The starting design was a nanobody (VHH) of 126 residues, modelled against a secreted protein, of which the sequence shown may be a single domain.

Target: MAQPTQQPHIVVHSPALDGSRRVTAGDETLGIASHVDDVAEFLRLADLYVTDVAESDLIEWQGGGPDDWPGLSEHHESHGAHEA

Starting design: QVQLVESGGGLVQAGGSLRLSCAASGRISGLNVFGWYRQAPGKQRELVAAILLYGATNYGDFVKGRFTISRGNAKNTVYLQMNSLSVEDTAVYYCAAAVVTISQFRSLRPSDMQYWGQGTQVTVSS

Here is the predicted structure of the unmutated complex.
Amino acid sequence: MAQPTQQPHIVVHSPALDGSRRVTAGDETLGIASHVDDVAEFLRLADLYVTDVAESDLIEWQGGGPDDWPGLSEHHESHGAHEA
Amino acid sequence: QVQLVESGGGLVQAGGSLRLSCAASGRISGLNVFGWYRQAPGKQRELVAAILLYGATNYGDFVKGRFTISRGNAKNTVYLQMNSLSVEDTAVYYCAAAVVTISQFRSLRPSDMQYWGQGTQVTVSS
Repeated sequence: MAQPTQQPHIVVHSPALDGSRRVTAGDETLGIASHVDDVAEFLRLADLYVTDVAESDLIEWQGGGPDDWPGLSEHHESHGAHEA
Repeated sequence: QVQLVESGGGLVQAGGSLRLSCAASGRISGLNVFGWYRQAPGKQRELVAAILLYGATNYGDFVKGRFTISRGNAKNTVYLQMNSLSVEDTAVYYCAAAVVTISQFRSLRPSDMQYWGQGTQVTVSS
């Protein structure tokens, strides 16, 4: 599989107040992600081939790493523990 | 601000084809989806077709392969190619745009859209 040598710069931006993060490739917005799996899906839809999104050097993570999604299930009442 | 302007509507005979265009201007770099919706008199506005910035598409069930959404080379223009038109396709067609999540893209209700054009009339005669 041949790829151009110039791939766009992929950024997962700092979380918004609701915990979601905007995902961009170069100047273009790919979408709004609620978890690292959404980032992977947007990249796949854009034909941007990134193996292991959480560990890739191709992605710039701003304001937190791939596990930092504040405001996901952490607001549950005390009926159970969940990780986002 | 984003402005959307539709063109290409008109009168066409049943079985015929039309190509609608939507030109986007303003701060469009923050948007990830463009779509076409339609509204016939007395009916609710319904999804015709939508396209994510990088090509994934979603079509209303009634389209059944007759329509194709695409983007122009400059990515500020969106097209709807409409083939095999019937009188049931008579409606005002609206261009719309937003930034959406994956979940929103799968259903793409009119309330998920942030910007709307003024619409272009498509009338299919028998």

Residues are numbered sequentially along each chain, not by an antibody scheme. All structures and outcomes here were computed, and none was tested by experiment.

All three binding loops met the target. In CDR1, the Ser29 backbone hydrogen-bonded to target Thr29, and Asn32 lay along the same strand. In CDR2, Leu53 and Tyr54 reached target Glu28, with Tyr54 also touching Leu30 and Ala46, while Leu52 and Ala56 rested against Leu45 in a target helix. In CDR3, Val99, Val100 and Thr101 ran beside target Ile32, and Ile102 met the helix at Glu41 and Phe42. Each trial made one mutation in the best design so far, called the reference.

## Trial 1: Asn32Asp

Asn32Asp in CDR1 reduced predicted binding. The asparagine had lain against target Thr29, Leu30 and Gly31 and hydrogen-bonded to the Leu30 backbone, whereas the variant could not be placed reliably. Aspartate has a similar shape but is charged and cannot donate a side-chain hydrogen bond, which may explain the loss.

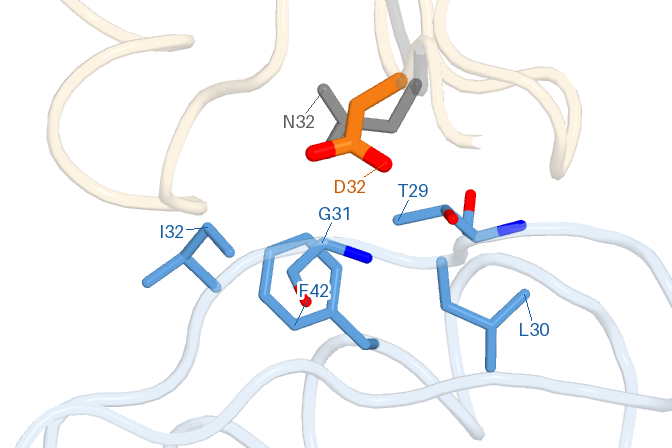
Asn32Asp, laid onto the reference pose near target Thr29, Leu30 and Gly31, with the old side chain gray, the new one orange and target residues blue. These views use one predicted model apiece and draw its polar contacts as dashes; only those that persist from model to model count as bonds in the text.

## Trial 2: Leu53Thr

With Leu53Thr in CDR2, predicted binding improved, and the variant became the reference. Both side chains touched target Glu28. A smaller, polar residue probably suits that charged neighbour better, and later models also showed Thr53 hydrogen-bonding to the backbone of target Thr29.

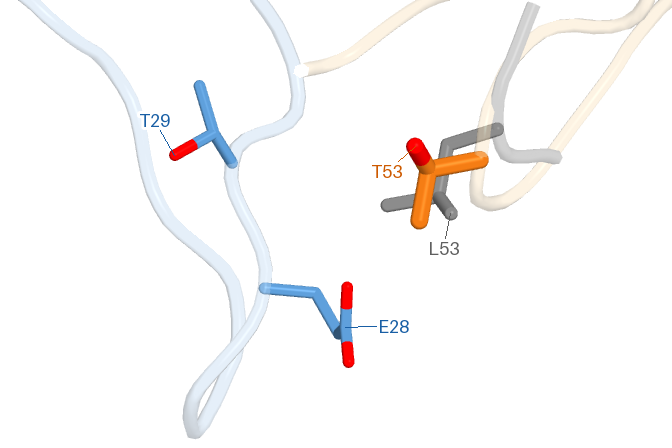
Leu53Thr beside target Glu28 and Thr29.

## Trial 3: Tyr54Asn

Tyr54Asn in CDR2 was expected to give a much weaker binder. The tyrosine had hydrogen-bonded to the backbone of target Ala25 and touched Ala25, Glu28, Leu30 and Ala46, spanning strand and helix. With asparagine, no dependable binding position emerged, perhaps because a short amide cannot cover this largely nonpolar patch.

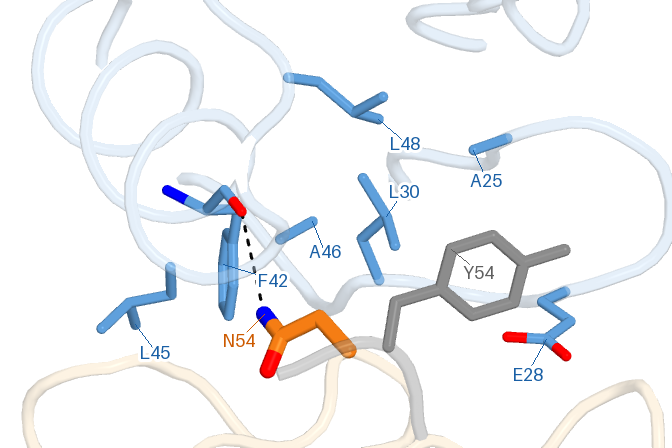
Tyr54Asn among target Ala25, Glu28, Leu30 and Ala46.

## Trial 4: Asn32Tyr

Asn32Tyr scored far below the reference. Asparagine's fit along target Thr29 to Gly31, with its hydrogen bond to the Leu30 backbone, gave way to an uncertain placement of the nanobody. The ring may be too bulky here. Together with the aspartate result, this suggested a need for a small, neutral hydrogen-bonding group.

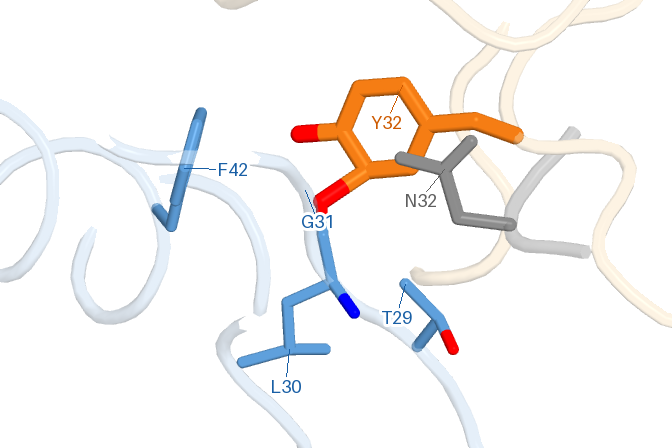
Asn32Tyr near target Thr29, Leu30, Gly31 and Phe42.

## Trial 5: Leu31Trp

Leu31Trp in CDR1 was expected to reduce affinity. Leucine and tryptophan each only grazed target Thr29, so the larger side chain found no new partner. Binder Thr53 gained a hydrogen bond to the backbone of that same target residue, and the contacts did not explain the decline.

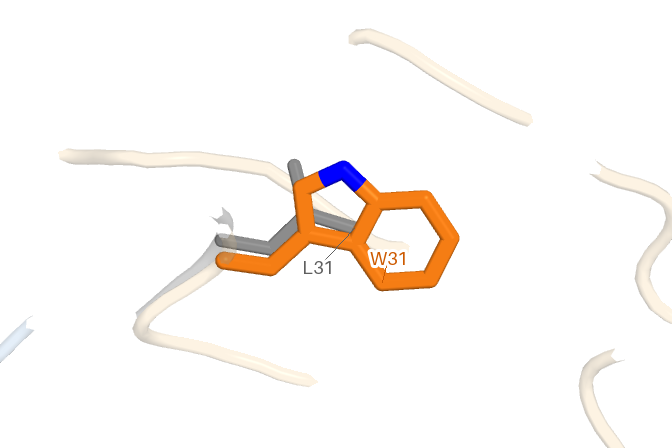
Leu31Trp, with no target residue close enough to be drawn.

## Trial 6: Gly30Asp

Gly30Asp in CDR1 scored above the reference and was carried forward with Leu53Thr. The glycine backbone had hydrogen-bonded to target Arg22, while the aspartate only brushed target Thr29. Attraction between the new negative charge and Arg22 is plausible, but no salt bridge appeared, so the cause remained uncertain.

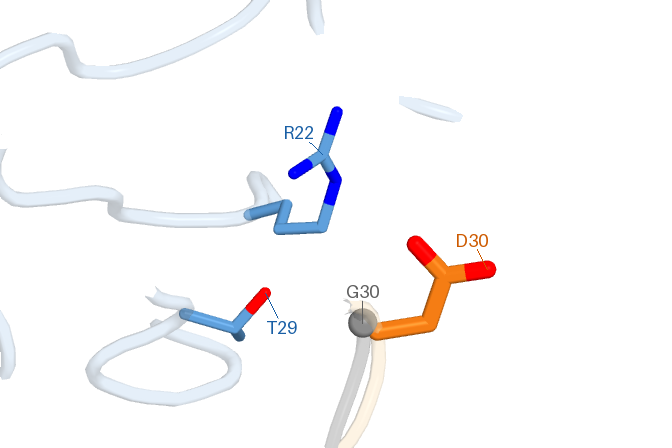
Gly30Asp near target Arg22 and Thr29.

## Trial 7: Tyr54Thr

Tyr54Thr reduced predicted binding. In this reference, tyrosine touched target Ala25, Leu30 and Ala46 and hydrogen-bonded to the Ala25 backbone. Threonine kept Leu30 and Ala46 and added Leu45, but lost Ala25 altogether. Its methyl group may have preserved some nonpolar packing without matching the ring's reach.

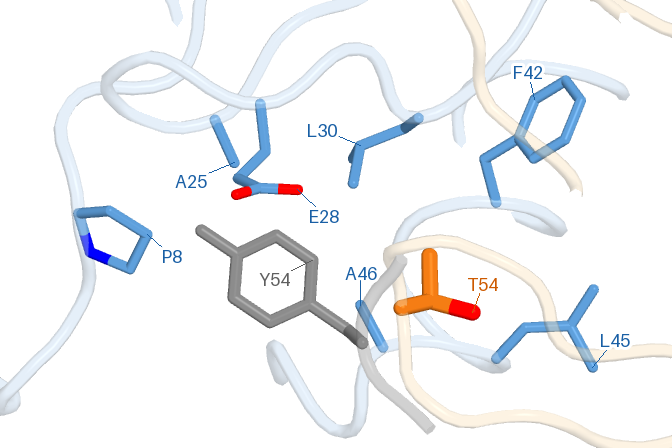
Tyr54Thr among target Ala25, Leu30, Leu45 and Ala46.

## Trial 8: Val100Tyr

Val100Tyr in CDR3 sharply reduced predicted binding. Valine had shared a backbone-to-backbone hydrogen bond with target Ile32, and the variant had no well-defined position on the target. Although that bond uses no side-chain atoms, a large ring could disturb the loop shape that supports it.

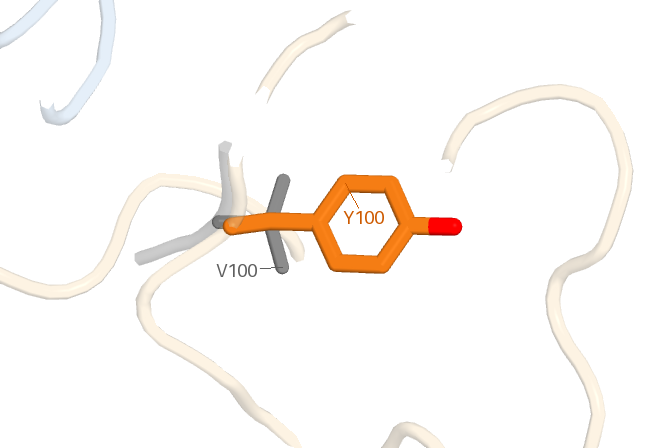
Val100Tyr, with no target residue near enough to show.

## Trial 9: Tyr54Asp

The Tyr54Asp variant scored far below the reference. Where tyrosine had engaged target Ala25, Leu30 and Ala46, aspartate yielded no trustworthy complex. Removing the ring and bringing a charge to this nonpolar patch, close to the acidic target Glu28, were probably both costly.

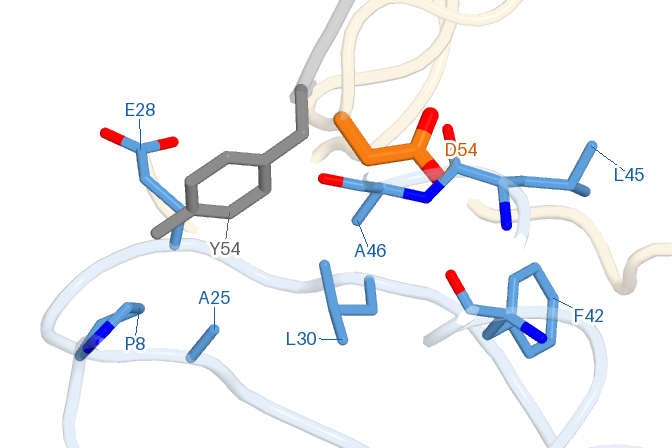
Tyr54Asp, laid onto the reference pose near target Ala25, Glu28, Leu30 and Ala46.

## Trial 10: Thr53Ser

Thr53Ser left predicted binding essentially unchanged, so threonine stayed. Serine kept the hydrogen bond to the backbone of target Thr29 but lost contact with target Glu28, which instead formed a salt bridge with binder Arg71. The shared hydroxyl may be what matters, although the new bridge could also have offset a loss.

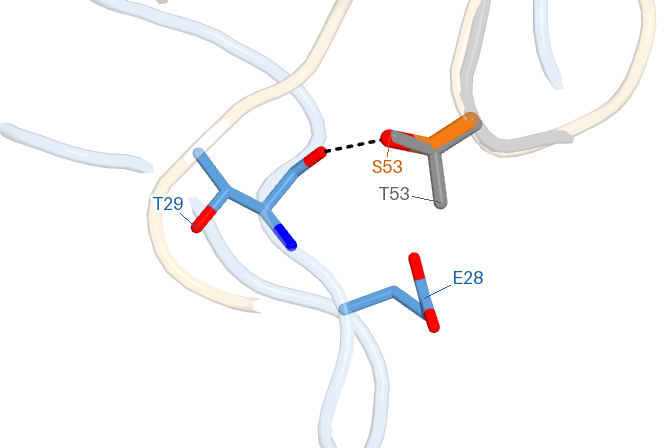
Thr53Ser beside target Glu28 and Thr29.

## Trial 11: Val100Ile

Val100Ile scored about level with the reference and was not kept. The main-chain hydrogen bond with target Ile32 persisted. Isoleucine, like valine, branches close to the backbone and favors an extended chain, which probably preserved the pairing.

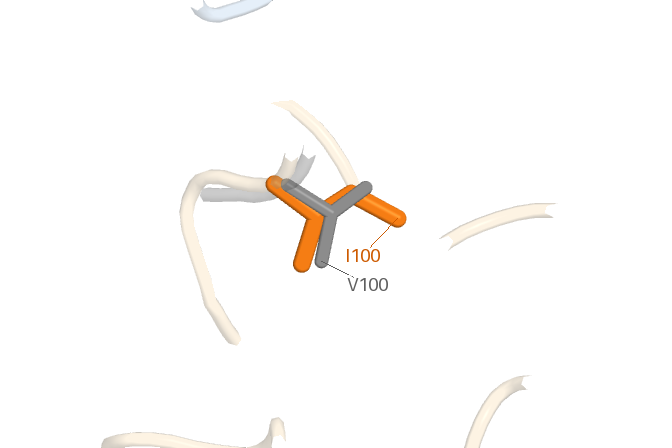
Val100Ile, with no target residue within drawing range.

## Trial 12: Tyr54Asn

Tyr54Asn, now made in the reference containing Asp30, was again expected to reduce affinity greatly. Tyrosine had supplied the hydrogen bond to target Ala25 and packing against Leu30 and Ala46, and without it the binding position was unresolved. The CDR1 mutation had apparently not eased the dependence on this residue.

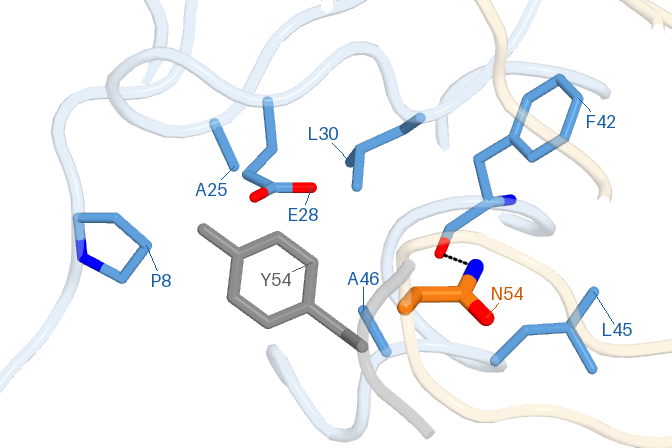
Tyr54Asn near target Pro8, Ala25, Leu30 and Ala46.

## Trial 13: Ile102Ser

Ile102Ser in CDR3 was expected to make a weaker binder. Both residues lay against Glu41 and Phe42 in the target helix. The partners were the same, but small, polar serine probably covered the phenylalanine less effectively than isoleucine had.

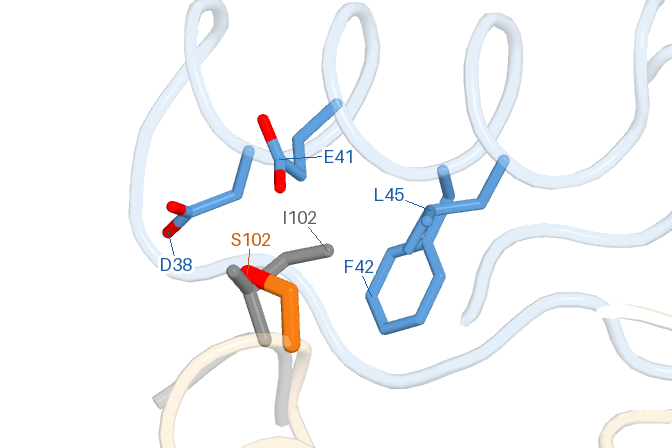
Ile102Ser beside target Asp38, Glu41, Phe42 and Leu45.

## Trial 14: Val100Trp

With Val100Trp, predicted binding was greatly reduced. Valine's backbone pairing with target Ile32 gave way to a complex that could not be modelled with confidence. Since isoleucine was tolerated and both aromatic residues fared badly, this position seemed to have little room for a ring.

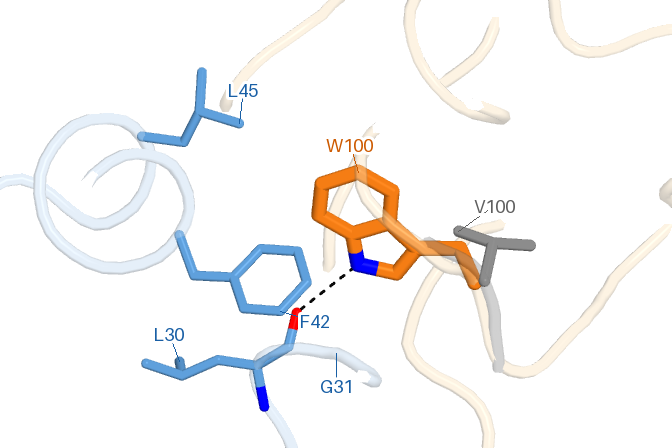
Val100Trp near target Leu30, Gly31, Phe42 and Leu45.

## Trial 15: Thr101Leu

Thr101Leu in CDR3 scored below the reference. Either side chain rested on target Ile32, so the contacts offered no clear reason. Threonine's preference for an extended backbone may help hold the neighbouring binder Val100 in place.

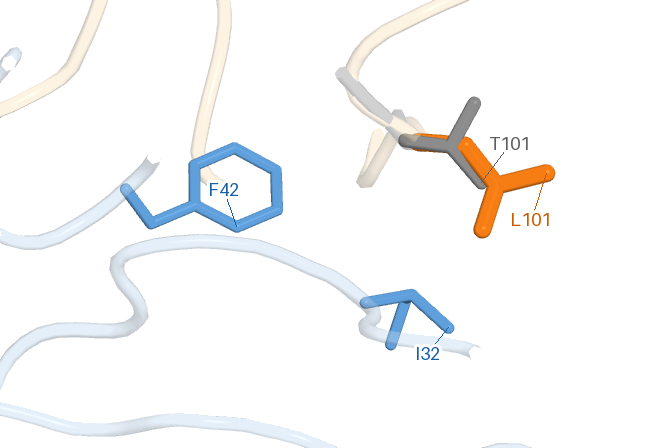
Thr101Leu beside target Ile32 and Phe42.

## Trial 16: Arg106Asn

After Arg106Asn in CDR3, predicted binding was about the same, and arginine was retained. Its salt bridge with target Glu41 was lost, and asparagine found no lasting partner. Surface salt bridges often contribute little because water competes for both charges, which may have applied here.

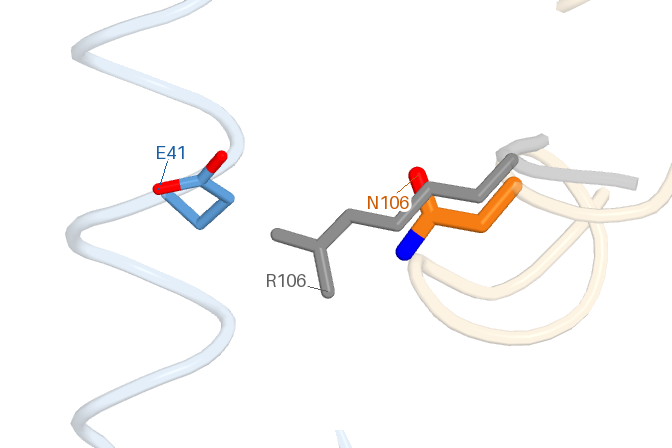
Arg106Asn near target Glu41.

## Trial 17: Phe105Trp

Phe105Trp in CDR3 was expected to enhance affinity, and the variant became the reference. Phenylalanine had made no consistent contact with the target, whereas tryptophan just reached target Leu45. The larger ring may shield the edge of that nonpolar patch, though so light a touch is an incomplete explanation.

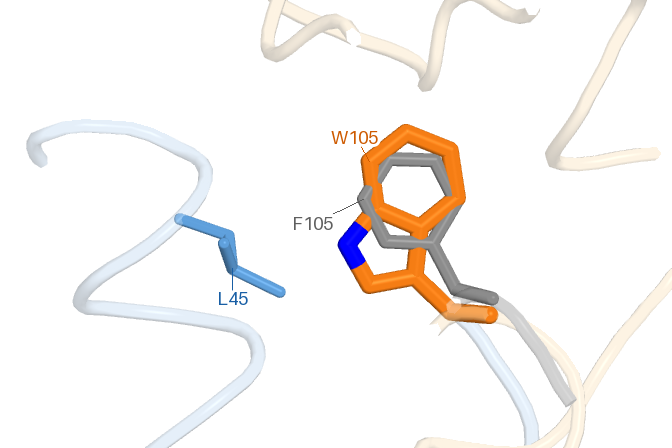
Phe105Trp near target Leu45.

## The final design and what the predictions favor

The best design overall combined Gly30Asp, Leu53Thr and Phe105Trp. It scored far above the start, and its interface was predicted with confidence.

Final design: QVQLVESGGGLVQAGGSLRLSCAASGRISDLNVFGWYRQAPGKQRELVAAILTYGATNYGDFVKGRFTISRGNAKNTVYLQMNSLSVEDTAVYYCAAAVVTISQWRSLRPSDMQYWGQGTQVTVSS

In this model, the binder's Asp30 backbone hydrogen-bonded to target Arg22, as glycine's had. Framework Lys75 formed a salt bridge with target Glu28, and binder Arg106 kept its bridge with target Glu41.

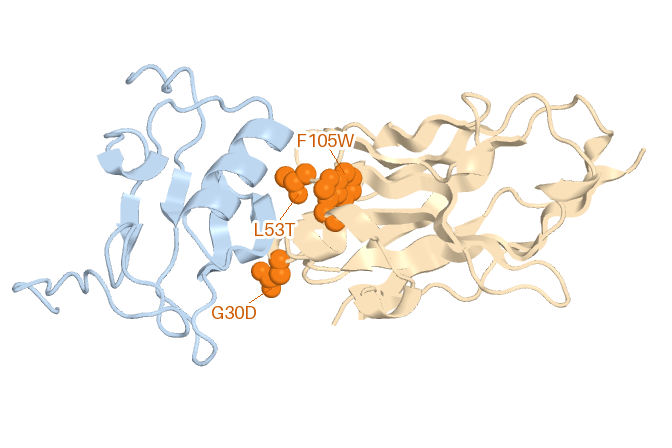
The final complex, with the target pale blue, the binder pale orange and the side chains changed by Gly30Asp, Leu53Thr and Phe105Trp as orange spheres.

The predictions favor a binder that hydrogen-bonds to the target backbone from Thr29 to Ile32 while covering the nonpolar surface of Leu30, Phe42, Leu45 and Ala46. On the binder, that means a small neutral amide at position 32, a tyrosine spanning strand and helix at 54, a compact branched residue such as valine or isoleucine at 100, and a hydrophobic side chain at 102. Around these, they favor a small hydroxyl-bearing residue at 53 and, for less clear reasons, aspartate at 30, threonine at 101 and tryptophan at 105. The salt bridge from 106 appears dispensable.

The predictions weigh most heavily against large aromatic residues at binder positions 32 and 100 and against asparagine or aspartate at 54. They also disfavor tryptophan at 31, aspartate at 32, threonine at 54, leucine at 101 and serine at 102.